# Binder variants against Bacillales DinB

The binder covers a stretch of the damage-inducible protein DinB from Bacillales where phenylalanines, prolines and a methionine form a nonpolar patch, bordered by histidines and other polar side chains. The binder is a helical miniprotein of 75 residues.

Target sequence: MKKVEEYIQEWLRHRLVLQDLVALIPDEHIGFKPWENAMPMGTLITHIVTSTDMFVKTVKNGMFTPPAKINPCETMEEIGNVVRQLTEETRENLNSINDEQLEKEIEFNGFIGTGRLWLASAKDHEIHHKGQLFTYARMVGVENLPFMMKQPPKKQ

Starting binder: QTIAQQILAMAESLADVLADQYGVDASEVIRELEANPDDEDLARKVWKKLDKIYYVFLFDGDDLGRAYARRVLRQ

Structure prediction before any mutation:
């Protein structure tokens, strides 16, 4: 069993909620900023998914690898499509990572960490910004927000 | 493909991300590198600048990133 398989399941508990949350945000709020210089709503969402794409490809390739280029989005439907596409691409890239790649040391911006460290950073970073996104959504009046992460199965 | 050409391709990709997602205009340093595609020292210098800028947006990416990007790109 590859060690990355447990990571994928734990990461999906958050990513699937991100997909649900994005689907609840109306188009009129794509440019919302809670303060003057904050990331706009749409940019915060693409920042999350492209940053994870960068971390995962960096571990897969064993060297810093830039994030996917995405076309500017004008609607939340387009944002949702980007999130879904990068979720599949990230899942595929994670599935290709073996135990040796997790232990390899990789330099990023002068810092040296193992692939395991950079994957942990990816998940922590995504969770951090998803928390911001929940706050953005509340500020613009979105109701019926999901739990912060997918729950394990209930007893049948 | 030479090392300089590999770095150029990565730099072009990262510059596009910086422009499209974060509003950073790195086109001048990219044009300089494209005009000197075999200059490995220039390629590494440009790459280092873009790496620094991207890292700030990754971890501190609100209002300070664009001002920082302008300062780094002037050098």
């Amino acid at each position: 069993m590859k060690k990355v398989e447990e990571y994928i399941q734990e990461w999906l508990r958050h990513r699937l909620v991100l997909q649900d949350l994005v689907a609840l945000i109306p188009d009129e709020h794509i440019g919302f900023k809670p303060w003057e210089n904050a990331m706009p709503m749409g940019t915060l969402i693409t920042h999350i998914v492209t940053s994870t794409d960068m971390f995962v490809k960096t571990v897969k390739n064993g060297m810093f690898t830039p994030p996917a280029k995405i076309n500017p989005c004008e609607t939340m439907e387009e944002i949702g499509n980007v999130v879904r596409q990068l979720t599949e691409e990230t899942r595929e890239n994670l599935n290709s990572i073996n135990d040796e790649q997790l232990e390899k040391e990789i330099e990023f911006n002068g810092f040296i960490g193992t692939g395991r460290l950079w994957l942990a950073s990816a998940k922590d970073h995504e969770i951090h910004h998803k928390g911001q996104l929940f706050t953005y959504a509340r500020m613009v009046g979105v109701e019926n927000l999901p739990f912060m992460m997918k729950q394990p199965p209930k007893k049948q | 493909q030479t090392i300089a050409q590999q770095i150029l391709a990565m730099a072009e990709s990262l510059a596009d991300v910086l422009a499209d997602q974060y509003g950073v205009d790195a086109s001048e340093v990219i044009r300089e590198l494209e005009a000197n595609p075999d200059d490995e020292d220039l390629a590494r210098k440009v790459w280092k600048k873009l790496d620094k800028i991207y890292y700030v947006f990754l971890f501190d990416g609100d209002d300070l990133g664009r001002a920082y990007a302008r300062r780094v790109l002037r050098q």

All structures and effects on binding described here are computed predictions, not measurements. Each candidate makes replacements in the incumbent, the best binder so far, and is compared with it.

## 1. Q21->D

Q: Consider Q21->D in helix 1. Does it raise, lower or preserve predicted binding?

A: It lowers it, so the starting binder stays. Q21 rests against target T46 and hydrogen-bonds to target T50, whereas aspartate only grazes target T43. The shorter side chain probably cannot reach the same partners.

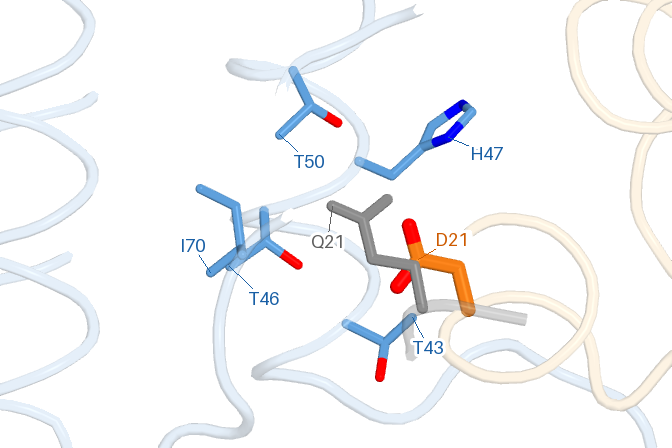
Q21->D near target T43, T46 and T50, with the old side chain gray, the new one orange and target residues blue. Each close-up shows one of several predicted models, with close polar atoms joined by dashes; the text goes by what most predictions agree on, which may be fewer bonds.

## 2. Y54->W

Q: How does Y54->W, in helix 3, stack up against the incumbent?

A: Far behind in predicted binding. Y54 nestles among target M54, F64, P67 and F108. Tryptophan meets the same residues, so the contacts do not explain the drop, though its larger ring may fit less comfortably.

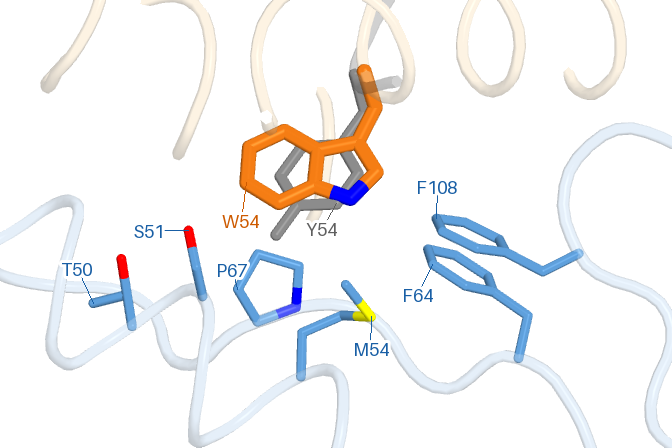
Y54->W among target M54, F64, P67 and F108.

## 3. D20->E

Q: Is the candidate with D20->E, in helix 1, predicted to bind worse than the incumbent?

A: No, they are comparable, and the incumbent stays. D20 only brushes target I70. The longer glutamate reaches target K69, but binder V17 loses its contact with that lysine, perhaps making an even trade.

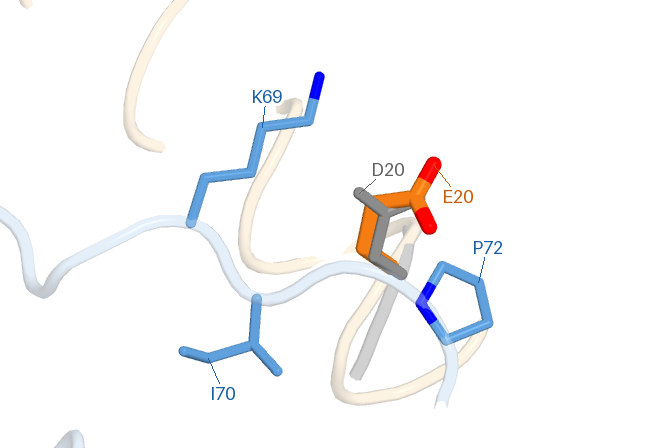
D20->E beside target K69, I70 and P72.

## 4. Y55->V

Q: How would you describe the predicted impact of Y55->V, in helix 3, on binding?

A: Negative. Y55 lies against target F108, N109 and F111. Valine keeps the first two but misses F111, and binder Y54 loses target F108. A small nonpolar side chain seems unable to cover this surface.

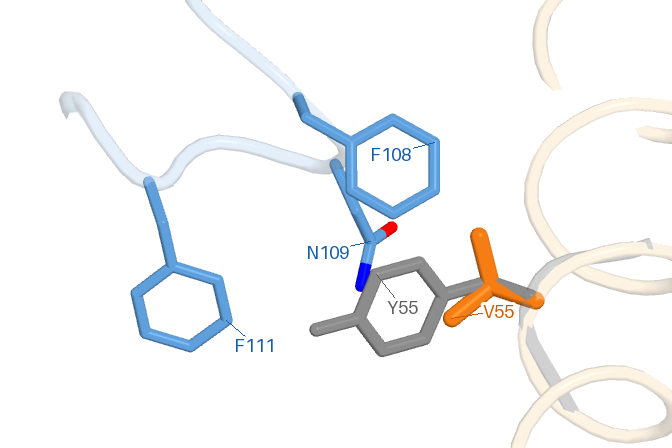
Y55->V with target F108, N109 and F111.

## 5. Y54->E

Q: True or false: Y54->E weakens predicted binding.

A: True, and greatly. The binder can no longer be placed reliably, so its new contacts are unknown. Exchanging an aromatic ring for a charge beside target M54, F64, P67 and F108 is probably costly, since these side chains cannot replace the water a carboxylate gives up.

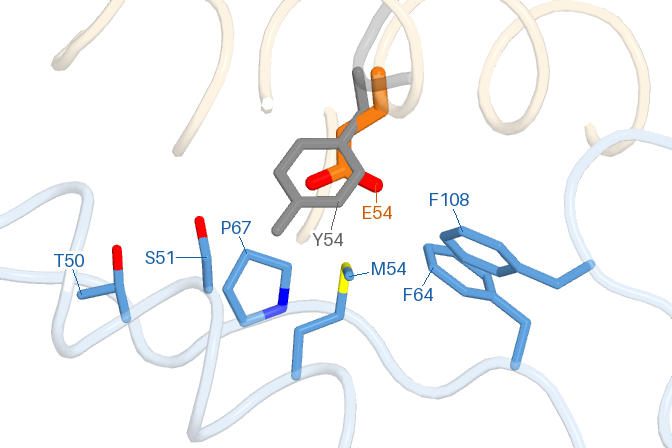
Y54->E with target M54, F64, P67 and F108.

## 6. L58->K

Q: Consider L58->K in helix 3. Does predicted binding rise, fall or hold?

A: It falls sharply. L58 sits among target S51, M54, F55, F108 and H125, with a backbone hydrogen bond to that histidine. With lysine, no dependable binding arrangement emerges. This largely nonpolar hollow likely resists a buried charge.

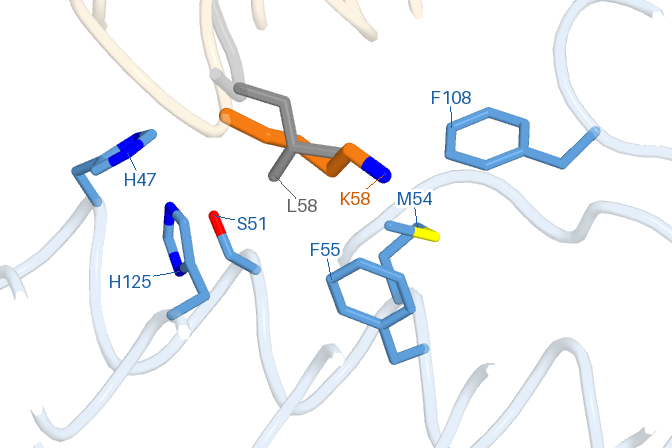
L58->K amid target S51, M54, F55, F108 and H125.

## 7. Y22->N/L58->Q

Q: How does Y22->N/L58->Q compare with the incumbent?

A: It trails far behind in predicted binding. Y22, in helix 1, leans on and hydrogen-bonds to target H47, while L58 fills the hollow by target F55. With amides at both positions, the binder's placement is uncertain, and neither replacement can be blamed alone.

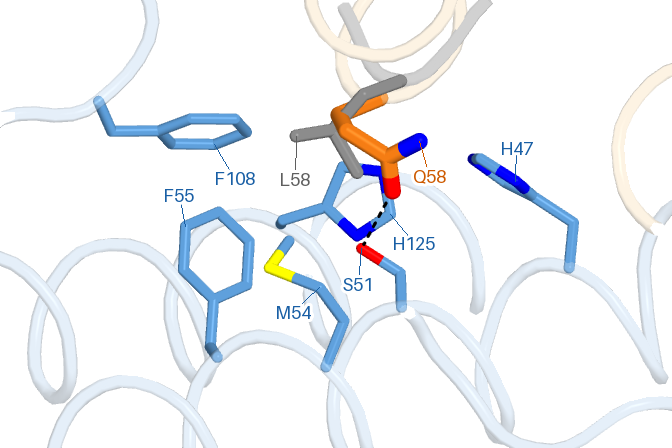
L58->Q near target H47, M54, F55 and H125.

## 8. G61->D/D63->L

Q: Is G61->D/D63->L, in the loop after helix 3, expected to bind worse than the incumbent?

A: No, far better, and it becomes the incumbent. G61 hardly reaches target M39, whereas aspartate hydrogen-bonds to target H128. L63 keeps the backbone-to-backbone hydrogen bond with target N37 but shifts its packing to target M39, a natural partner for leucine. Binder F59 also gains target F55, and binder L64 gains target N37. This candidate cannot divide the credit between the replacements.

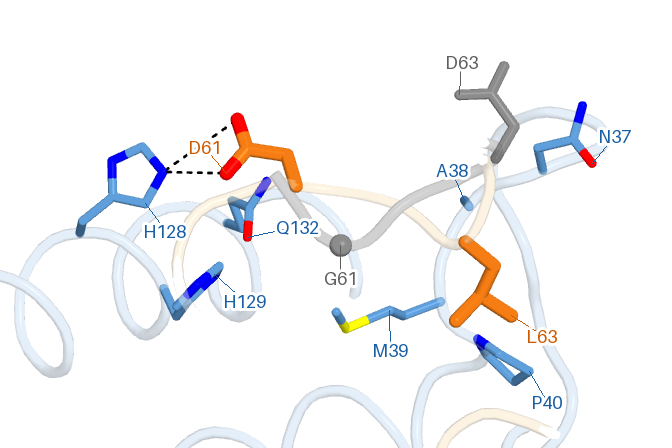
G61->D/D63->L with target N37, M39, H128 and Q132.

## 9. Y55->D

Q: What impact is Y55->D expected to have on binding?

A: A strongly negative one. Aspartate hydrogen-bonds to target N109 but gives up target F108 and F111, and binder L14 and W47 lose target P66. As with valine, the loss suggests that a broad ring suits this position.

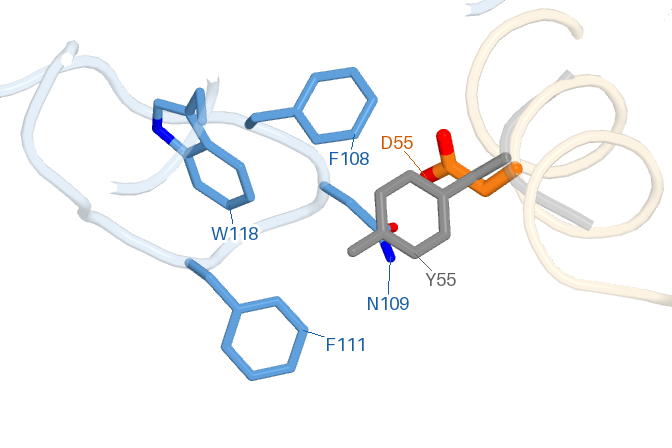
Y55->D near target F108, N109, F111 and W118.

## 10. Y54->W/D61->L

Q: True or false: Y54->W/D61->L makes a weaker binder in the prediction.

A: True, much weaker. Tryptophan again keeps tyrosine's partners. L61 trades the bond to target H128 for contact with target Q132 and a backbone hydrogen bond with target M39, while binder Q21 loses its bond to target T50. Since Y54->W is costly alone, leucine's share is unclear.

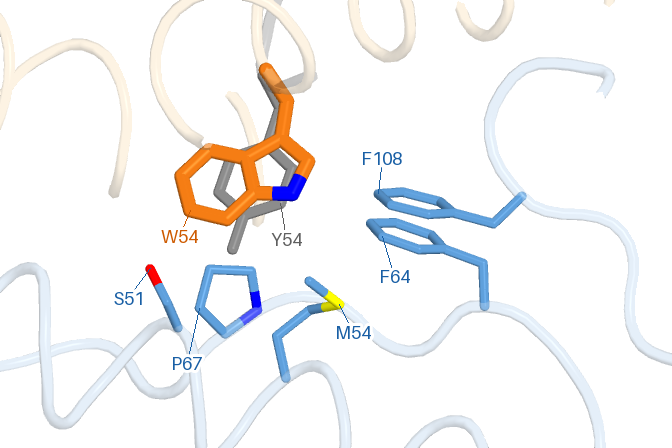
Y54->W beside target S51, M54, F64, P67 and F108.

## 11. L58->Q

Q: Consider L58->Q alone. Does it raise, lower or preserve modelled binding?

A: It lowers it. Glutamine hydrogen-bonds to target S51 and keeps both target M54 and the backbone bond to target H125, but leaves target F55 and F108. Several binder contacts with target P66 also disappear. The added polar bond apparently cannot repay the lost packing.

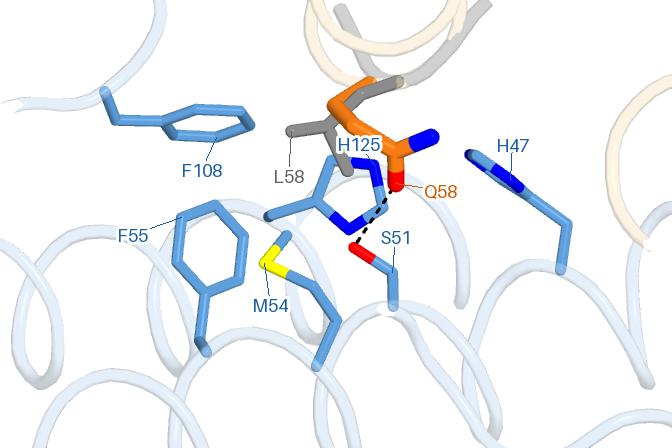
L58->Q among target S51, M54, F55, F108 and H125.

## 12. D61->S

Q: Where does D61->S stand against the incumbent?

A: Far behind in computed binding. Serine loses the hydrogen bond to target H128 and only skims target Q132. Aspartate thus matters in its own right, perhaps for its reach or charge.

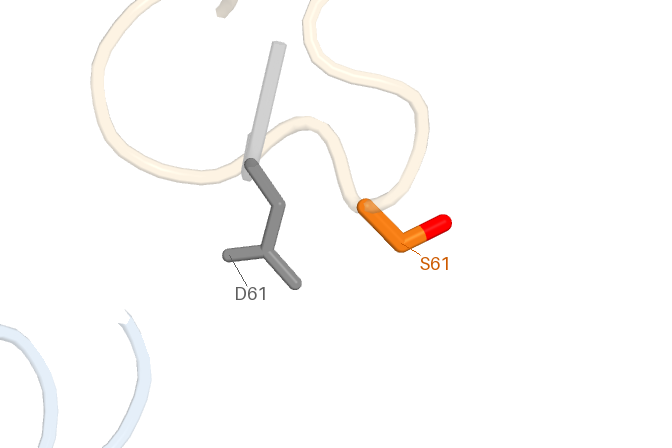
D61->S, with the old binder laid onto the new pose and no target residue close enough to draw.

## 13. D51->I

Q: Is D51->I, in helix 3, predicted to bind worse than the incumbent?

A: No, it is better and is carried forward. D51 touches only target N109. Isoleucine keeps that contact and adds target F64 and F108, plausibly extending the nonpolar core of the interface.

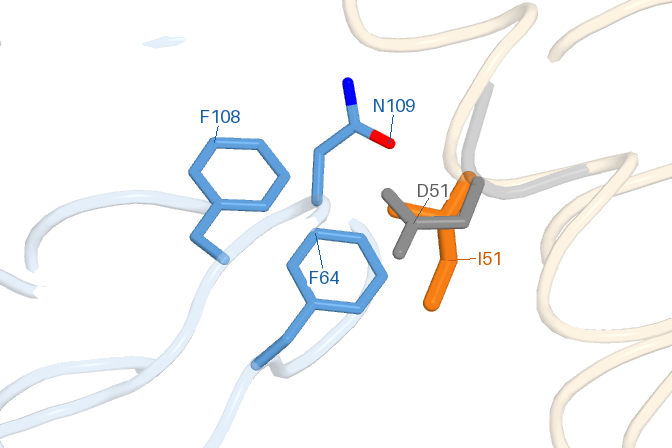
D51->I with target F64, F108 and N109.

## 14. L64->S

Q: How would you describe the predicted effect of L64->S, in helix 4, on binding?

A: Positive, and this candidate becomes the incumbent. Both side chains touch target N37, so the benefit may be indirect. Binder D62 gains a hydrogen bond to target W35, while binder D61 gains a backbone hydrogen bond to target Q132 and stops resting against target H128. Serine may let the loop settle differently.

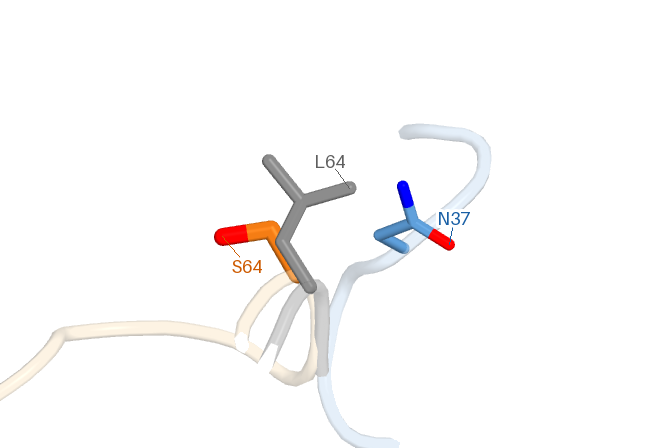
L64->S beside target N37.

## 15. Y54->W/D62->A

Q: True or false: Y54->W/D62->A reduces expected binding.

A: True, by a wide margin. Tryptophan adds target S51 to its neighbours. In the loop, alanine gives up target W35, N37 and A38 and scarcely meets target M39, while binder L63 loses its backbone bond with target N37. Alanine's own cost cannot be separated from tryptophan's.

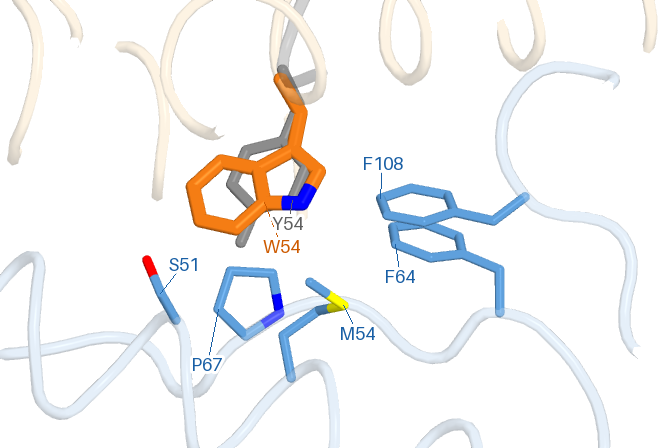
Y54->W amid target S51, M54, F64, P67 and F108.

## 16. Y22->E

Q: Consider Y22->E. Does predicted binding rise, fall or hold?

A: It falls steeply, so the incumbent stays. Glutamate loses tyrosine's packing and hydrogen bond with target H47 and merely brushes target M39. Binder Q21 bonds to that histidine instead of target T46, which apparently cannot make up for the missing ring.

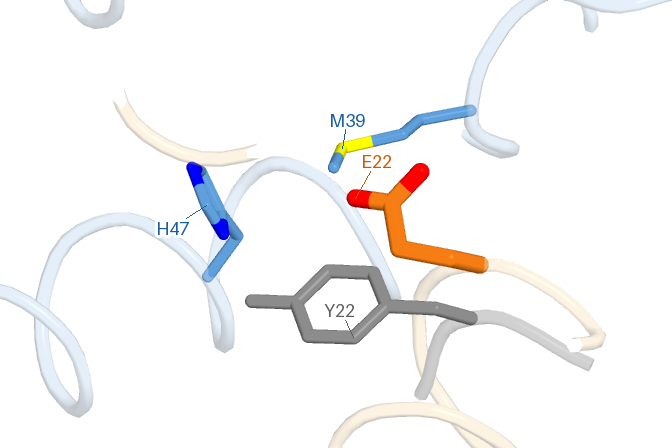
Y22->E near target M39 and H47.

## What does this target want from a binder?

The best design carries D51->I/G61->D/D63->L/L64->S and is predicted to bind far better than the start, with a confidently modelled interface.

Final binder: QTIAQQILAMAESLADVLADQYGVDASEVIRELEANPDDEDLARKVWKKLIKIYYVFLFDDDLSGRAYARRVLRQ

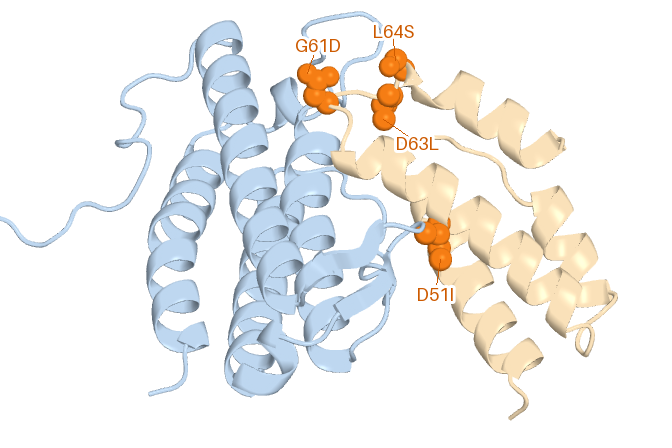
The final complex, with the target pale blue, the binder pale orange and side chains that differ from the start as orange spheres.

The predictions favor a nonpolar and aromatic face on binder helix 3, covering target M54, F55, F64, F108 and F111. That means isoleucine at 51, tyrosines at 54 and 55, and leucine at 58. On helix 1, they favor Q21, long enough to hydrogen-bond to target T46 and T50, and Y22 against target H47.

In the binder's loop, they favor aspartate at 61, near target H128 and Q132, followed by a small polar serine at 64 where helix 4 begins. Binder D62 and L63 meet target W35, N37 and M39, though neither position is tested alone.

The predictions argue against charges at binder positions 22, 54, 55 and 58, tryptophan at 54, and shorter side chains at 21, 55 and 61. At both 55 and 58, a new hydrogen bond is a poor exchange for lost packing against the target's phenylalanines.